# Shaping a nanobody against the methyltransferase N6AMT1

The nanobody covers a surface of N6AMT1 from Chromadorea where an acidic helix with exposed hydrophobic side chains meets loops from both ends of the chain. Every structure here is modelled, and every binding outcome is predicted from those models rather than measured.

Target: MSIPTPQYRLSAIRSHDVYEPSEDTFLLIDAIEKDIKEIRSRNPRIVLEIGCGSGVVSTFVNQALGGNVTSLATDLNPHALDVTLETAKLNDIKIDVVRTDLEQGLENLTGKVDVLLFNPPYVPTDDDPKSNIELTYAGGKTGRSTLDRLLPRVPDLLSDNGVFYLVALHANNIPYLLEHSTRLKASISMELY

Starting nanobody: QVQLQESGGGLVQPGGSLRLSCAASGFIDSIKGRGWFRQAPGKEREFVAASYRRAQTPNYADSVKGRFTISTDNAKNTVYLQMNSLNSGDTAVYYCAAKDAYSLDRTGPEDFDYWGQGTQVTVSS

Modelled complex:
């Protein structure tokens, strides 16, 4: 049952200011691995990752689906796209990358995305739970700003049997996210403390 | 639900080497991190090393970096600690530990959920 973690070159990730694979990355991968039989049963053809970063998530999903899918990934950072292509090459899979803000310019994918992946920017919780200015600022300003721009588009992007995997913090108002769209049925796949 | 069993401790001369093993059994699917702590007499339990399921780089305490190597054998559900260039400061009971979280920068004993009973390592002087 265990699906190996993709190979990635940490030195390349660090040298290009790309977000390193971290606990949120691994949570998303673990959630997909847990659900992989269900995902495969939907016969997915198109996978889209918004904000691909290092490309580890997209690569994992492509491998888990046996390489029989078209994997597309977007990011605003051109270095993230380069790192994603390198990660894909290291694991002998293909990912098509697009430099754009979220899903902009991908109107041809309306109603066609079978697996949608989004791990929005996350400000790490430091070891001091009493909060400092960074935690308050990030939670208030960046907790959902990019997510709130994507969420209205998700039902239109997804195919009839499409699934959306989102990484969120408790501070992002999980009940609100679960009830955000009447067109989708939402649940928590995996929770990490 | 998770049982951890250490082995490989013993008496060694300064400059020598030992390899500790920790086999896990039970409900191990939830384990994200596996590692080692040690406790010398009269001291608090201190972090030595940890390896995380999906991360490439283990975490080491500064006092052992370059001398100790943590590794895993997933087929045997076993984590190892290779200890080289041992000195008297390494004398301690070594504990295997595991946790259900990827919290890579949290290395306190309170951050680990499962513990073995410990194995004694003694470096003669």
């Amino acid at each position: 049952m265990s699906i190996p973690t993709p190979q990635y070159r940490l030195s390349a990730i660090r040298s290009h200011d790309v977000y390193e694979p971290s606990e949120d990355t691994f949570l998303l991968i673990d959630a997909i691995e847990k659900d992989i039989k269900e995902i495969r049963s939907r016969n997915p053809r198109i996978v889209l990752e918004i904000g691909c970063g290092s490309g580890v998530v997209s690569t994992f999903v492509n491998q888990a689906l046996g390489g029989n899918v078209t994997s597309l990934a977007t990011d605003l950072n051109p270095h993230a796209l380069d790192v994603t292509l390198e990660t894909a090459k290291l694991n002998d899979i293909k990912i098509d990358v697009v430099r754009t803000d979220l899903e902009q310019g991908l109107e041809n994918l309306t109603g066609k995305v079978d697996v949608l992946l989004f791990n929005p920017p996350y400000v790490p919780t430091d070891d001091d739970p009493k909060s400092n200015i960074e935690l308050t600022y990030a939670g208030g300003k960046t907790g959902r700003s990019t997510l709130d721009r994507l969420l209205p588009r998700v039902p239109d992007l997804l195919s009839d049997n499409g699934v959306f995997y989102l990484v969120a913090l408790h501070a992002n108002n999980i009940p609100y996210l679960l009830e955000h769209s009447t067109r989708l049925k939402a649940s928590i796949s995996m929770e990490l403390y | 639900q998770v049982q951890l069993q250490e082995s490989g401790g013993g008496l060694v001369q300064p400059g020598g080497s030992l390899r500790l093993s920790c086999a896990a059994s039970g409900f191990i699917d939830s384990i994200k991190g596996r590692g080692w702590f040690r406790q010398a007499p009269g001291k608090e339990r201190e972090f030595v090393a940890a390896s995380y399921r999906r991360a490439q780089t283990p975490n080491y305490a500064d006092s052992v970096k370059g001398r100790f190597t943590i590794s895993t054998d997933n087929a045997k559900n076993t984590v190892y600690l290779q200890m080289n260039s041992l000195n008297s400061g390494d004398t301690a009971v070594y504990y295997c530990a595991a946790k259900d979280a990827y919290s890579l920068d949290r290395t306190g004993p309170e951050d680990f959920d499962y513990w073995g009973q410990g194995t004694q390592v003694t470096v003669s002087s």

Numbering is sequential along each chain. Each design alters the template, the best nanobody so far, and is compared with it. Substitutions are always in the nanobody.

## Design 1

Q56->D + S103->H is computed to be unfavorable. In the template, Q56 of CDR2 packs against target Y8 and hydrogen-bonds with it, while S103 of CDR3 grazes target E23. The shorter aspartate may fit Y8 poorly, but the variant has no reliable pose to confirm this.

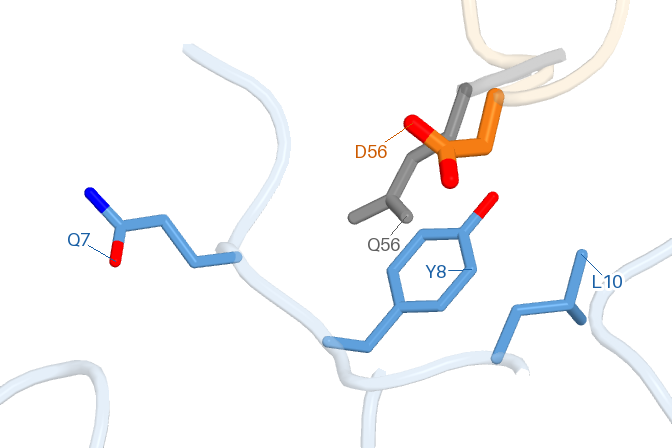
Q56->D near target Q7, Y8 and L10, with the old side chain gray, the new orange and the target's residues blue. Dashes in these pictures mark polar contacts in a single prediction; the text follows the consensus of the predictions, so the two can differ.

## Design 2

With R54->V + D105->F, predicted affinity decreases sharply. R54 of CDR2 hydrogen-bonds to target I3 and T5, packs against T5, F26 and I29, and forms salt bridges with D30 and E33. Valine lacks both reach and charge, a likely cause, though the pose is uncertain and CDR3 changes too.

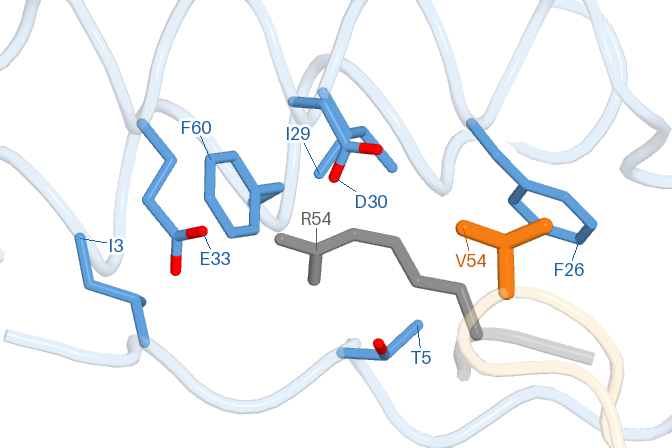
R54->V laid onto the template's pose, near target T5, F26, I29, D30 and E33.

## Design 3

R53->K is predicted to be tolerated, with no clear change. Lysine at this CDR2 position loses the hydrogen bond to target S2 but preserves the salt bridges to D30 and E33, suggesting that the S2 bond is dispensable. The template stays.

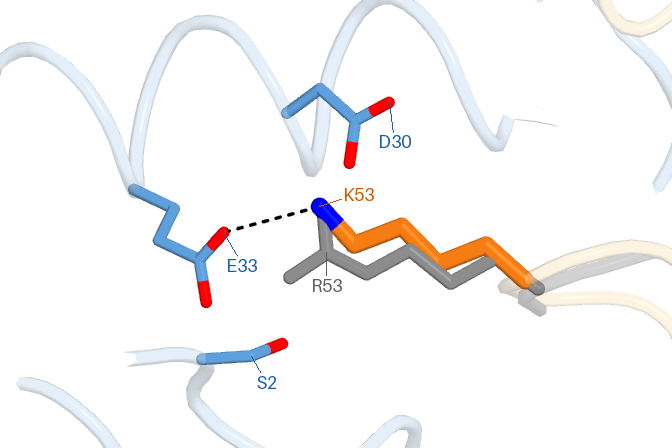
R53->K beside target S2, D30 and E33.

## Design 4

R53->E + R54->K + Y102->D + S103->A is predicted to be severely damaging. Y102 of CDR3 had packed against target E23, F26, D30 and L192 and hydrogen-bonded to D30. New acids at 53 and 102 would plausibly repel the acidic helix, although no dependable pose emerges.

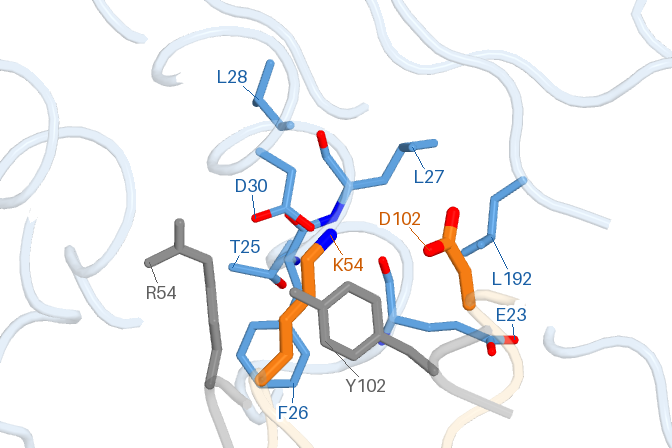
R54->K + Y102->D laid onto the template's pose, near target E23, F26, D30 and L192.

## Design 5

Predicted binding is much weaker with R53->L + S103->V. Leucine cannot form arginine's salt bridges to target D30 and E33, and valine puts a branched, nonpolar group near E23. The model cannot place this variant reliably, and neither substitution can be blamed alone.

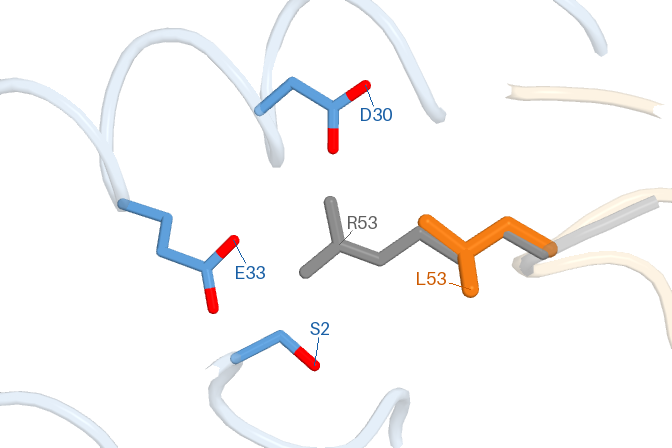
R53->L beside target S2, D30 and E33.

## Design 6

L104->N makes the modelled interaction weaker. This CDR3 leucine only brushes target E23, and asparagine finds no stable partner. Elsewhere Y102 gains contacts with target F26 and L27, but K32 of CDR1 loses its salt bridge to D30 and A55 leaves F26, so the cost may be indirect.

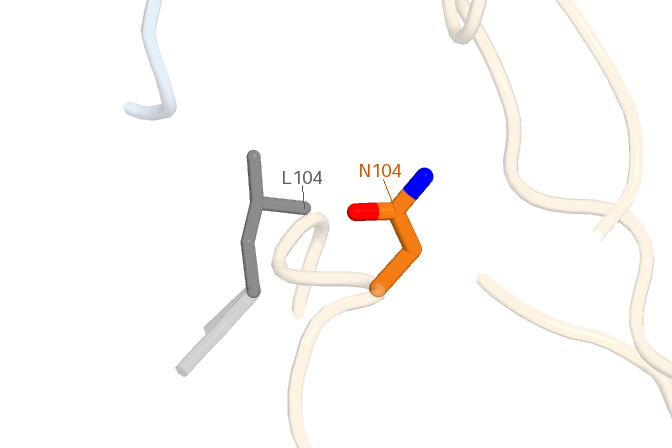
L104->N, with no target residue close enough to draw.

## Design 7

Predicted affinity decreases with D100->S + R106->N, both in CDR3. A faint contact between D100 and target L192 disappears, position 106 has no lasting partner before or after, and L104 gains packing against target F26. These contacts do not explain the decline.

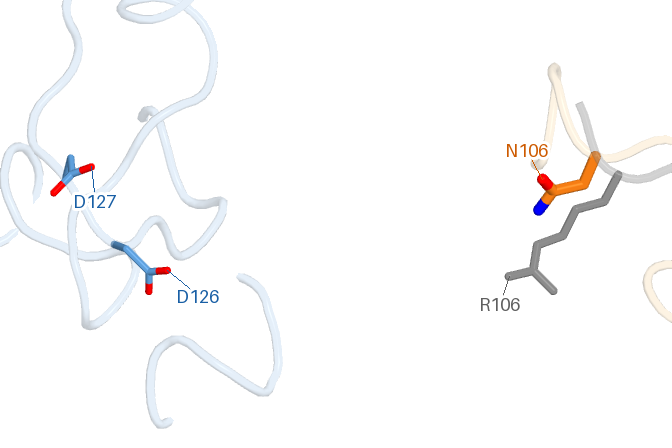
R106->N near target D126 and D127.

## Design 8

D105->Y leaves predicted binding essentially unchanged. Tyrosine removes a negative charge from beside target D127 but only grazes E20, gaining little in return. The template is retained.

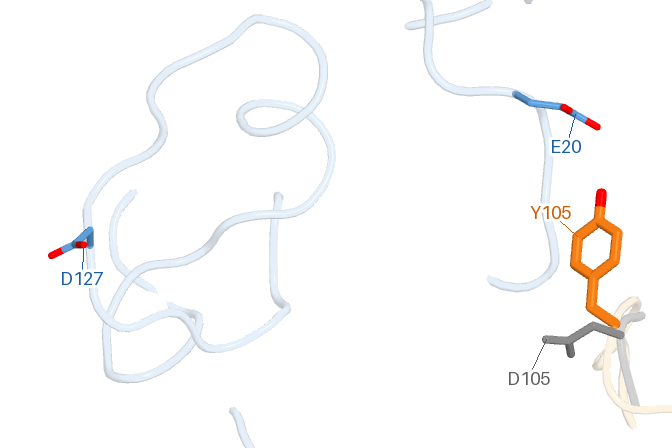
D105->Y near target E20 and D127.

## Design 9

Y102->N + R106->M is computed to be unfavorable. R106 has no consistent target contact in the template, whereas the Y102 ring spans target E23, F26, D30 and L192. Lost packing may contribute, but the variant's pose is too uncertain to tell.

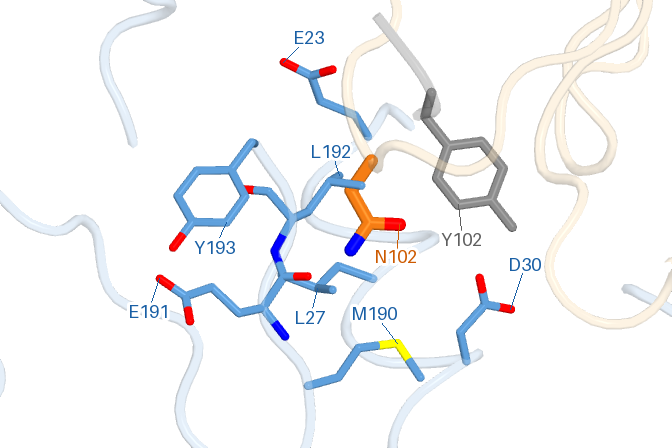
Y102->N laid onto the template's pose, near target E23, D30 and L192.

## Design 10

D105->K is predicted to be neutral. The charge reversal ends the close approach of like charges at target D127, yet lysine settles on no partner. That repulsion apparently costs little, and the starting nanobody remains the template.

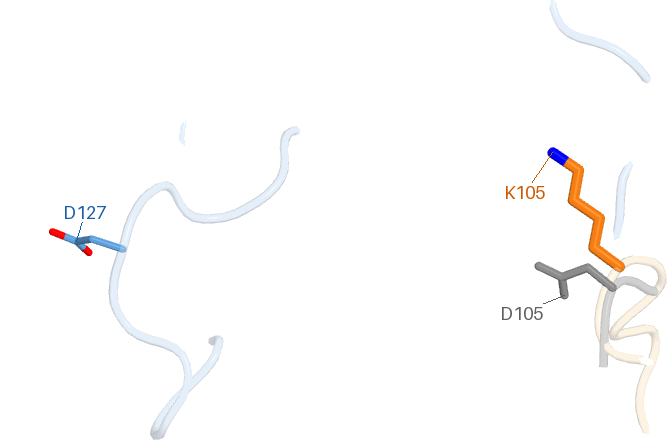
D105->K near target D127.

## Design 11

With R53->K + Y102->S + S103->D + D105->K, predicted affinity increases, and this becomes the template. S102 gives up the ring's packing but still hydrogen-bonds to target D30. D103 skims target E23 and L192, while K105 packs against E23 and hydrogen-bonds to it through the backbone. K53 keeps the salt bridge to target E33 and adds a backbone bond to T5, and K32 switches its salt bridge from D30 to E33.

Neither lysine substitution helped alone. The smaller serine may let CDR3 settle differently against the helix, but the gain belongs to the combination.

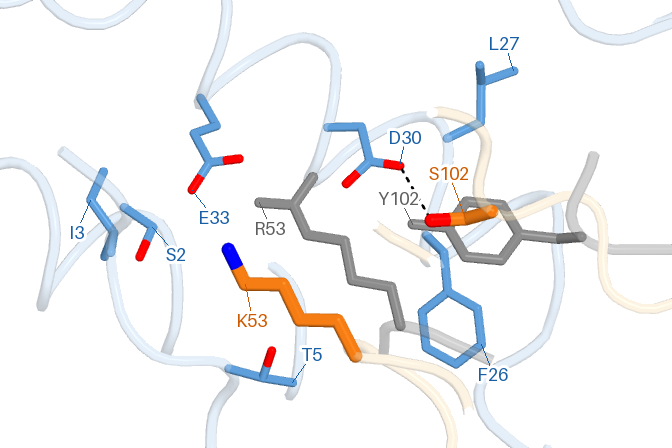
Y102->S + R53->K near target T5, F26, D30 and E33.

## Design 12

The modelled interaction gets weaker with D103->A + R106->D. In this template R106 packs against target Y193 and hydrogen-bonds to its backbone, which a short acid fails to do. A103 also loses touch with the target. CDR2 appears to loosen too, as R54 loses contacts with target Y8 and I29, and A55 with F26.

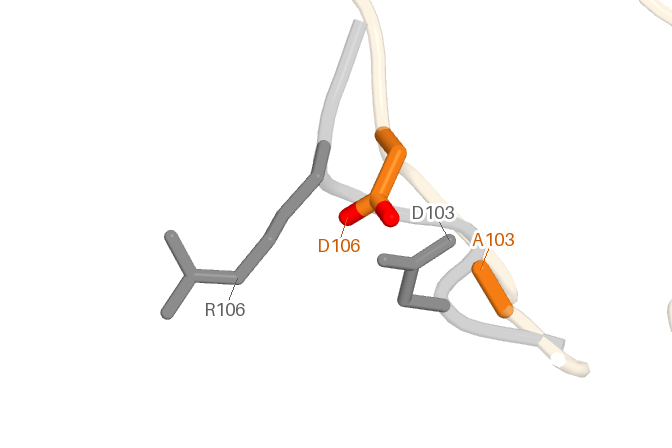
R106->D + D103->A, with the template laid onto the new pose and no target residue close enough to draw.

## Design 13

K53->L + A101->N is predicted to be advantageous and is carried forward. L53 surrenders the salt bridge to target E33 and merely brushes T5, while N101 in CDR3 packs against L192, which alanine only grazed. S102 gains packing on target F26 and L104 on S22, and K105 trades its backbone bond to E23 for a salt bridge.

Closer CDR3 packing may outweigh the lost charge. Leucine at 53 also appeared in design 5, so its effect seems to depend on the accompanying residues.

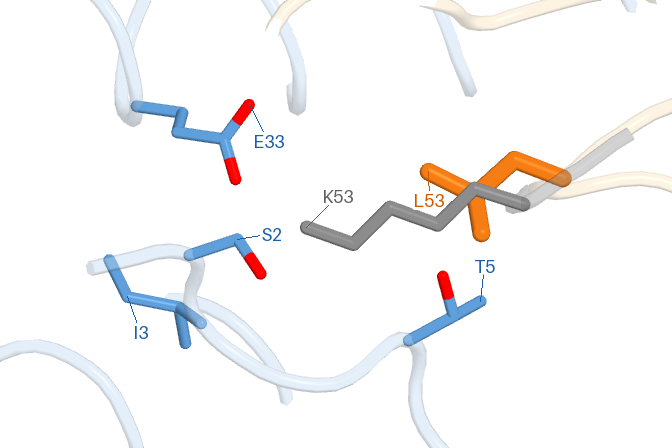
K53->L near target S2, I3, T5 and E33.

## Design 14

D29->N + S102->E is computed to be strongly unfavorable. In CDR1, only a glancing contact with target M1 is lost. E102 still packs against target F26, but replaces the hydrogen bond to D30 with like charges at close range, and D103 now sits near target E23. Repulsion is the likely explanation.

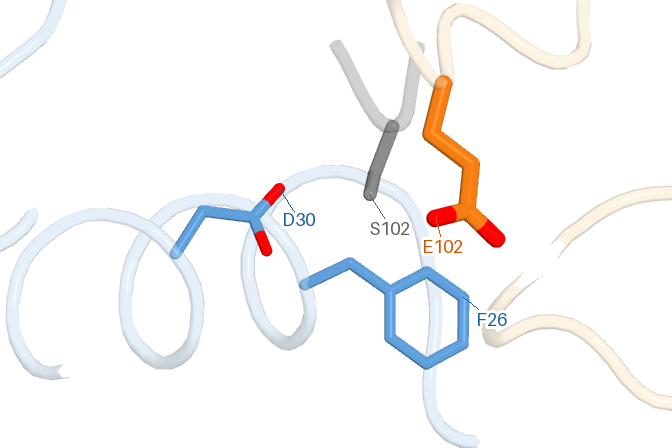
S102->E beside target F26 and D30.

## Design 15

Predicted binding is stronger with L104->N, which joins the template. The leucine had packed against target S22, E23 and F26. Asparagine retains the F26 packing and hydrogen-bonds to the E23 backbone, while S102 adds a backbone bond to D30. Unlike in design 6, position 104 now lies against the helix, which probably gives the amide its partner.

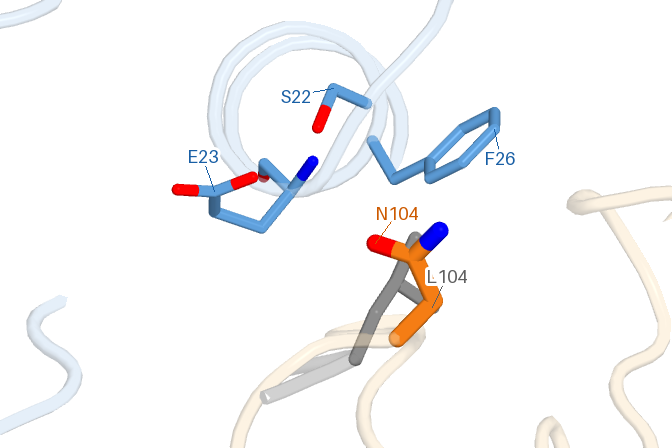
L104->N beside target S22, E23 and F26.

## Design 16

Predicted affinity decreases steeply with Q56->E + S102->P + D103->T + R106->W. These positions had contacted target Y8, D30, L192 and Y193, respectively. Proline has neither a hydroxyl nor a backbone NH to offer D30, but without a trustworthy pose the loss cannot be assigned to one substitution.

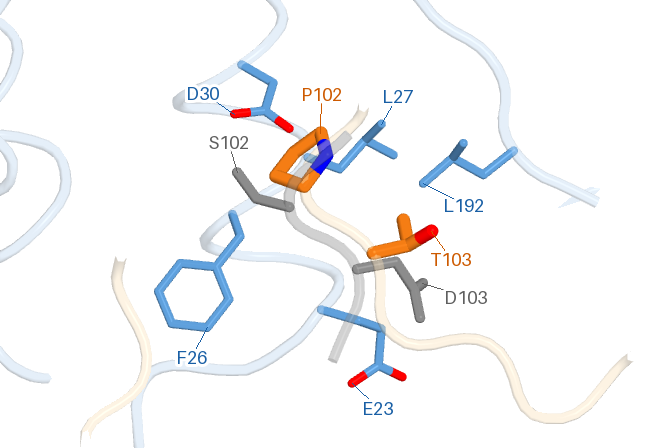
S102->P + D103->T laid onto the template's pose, near target F26, D30 and L192.

## The resulting nanobody

Design 15 is the best overall, with a confidently modelled interface and much stronger predicted binding than the start. It carries R53->L + A101->N + Y102->S + S103->D + L104->N + D105->K.

Final nanobody: QVQLQESGGGLVQPGGSLRLSCAASGFIDSIKGRGWFRQAPGKEREFVAASYLRAQTPNYADSVKGRFTISTDNAKNTVYLQMNSLNSGDTAVYYCAAKDNSDNKRTGPEDFDYWGQGTQVTVSS

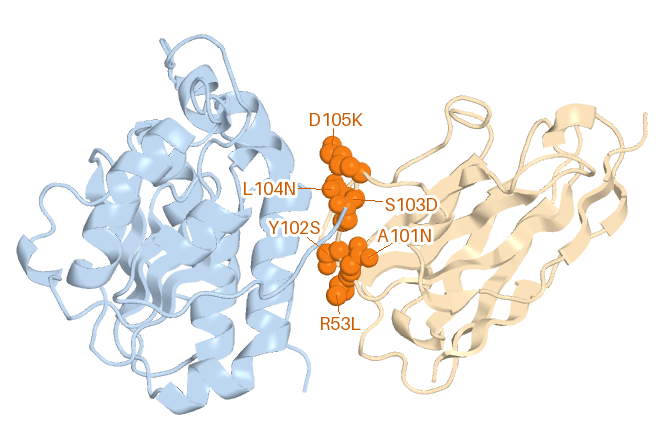
The final complex, with the target pale blue, the nanobody pale orange and side chains that differ from the start as orange spheres.

## What this target wants

The predictions favor a long, positive side chain at nanobody position 54, where arginine packs across target F26 and I29 and pairs with D30 and E33. Around it, K32 meets E33, small A55 rests on F26, and neutral, polar Q56 engages Y8. Position 53 can do without its charge once CDR3 is remodelled.

In CDR3, the models favor compact polar residues acting together: S102 for target D30, N104 for the E23 backbone and F26, and N101 and D103 against L192. Long, basic K105 and R106 reach target E23 and Y193.

The predictions argue against acids facing D30, especially at 102, and against proline there or replacement of R54 or Q56, though each was tested only alongside other substitutions. They also caution against transferring a substitution between templates, since the same asparagine at 104 weakens predicted binding in one and strengthens it in another.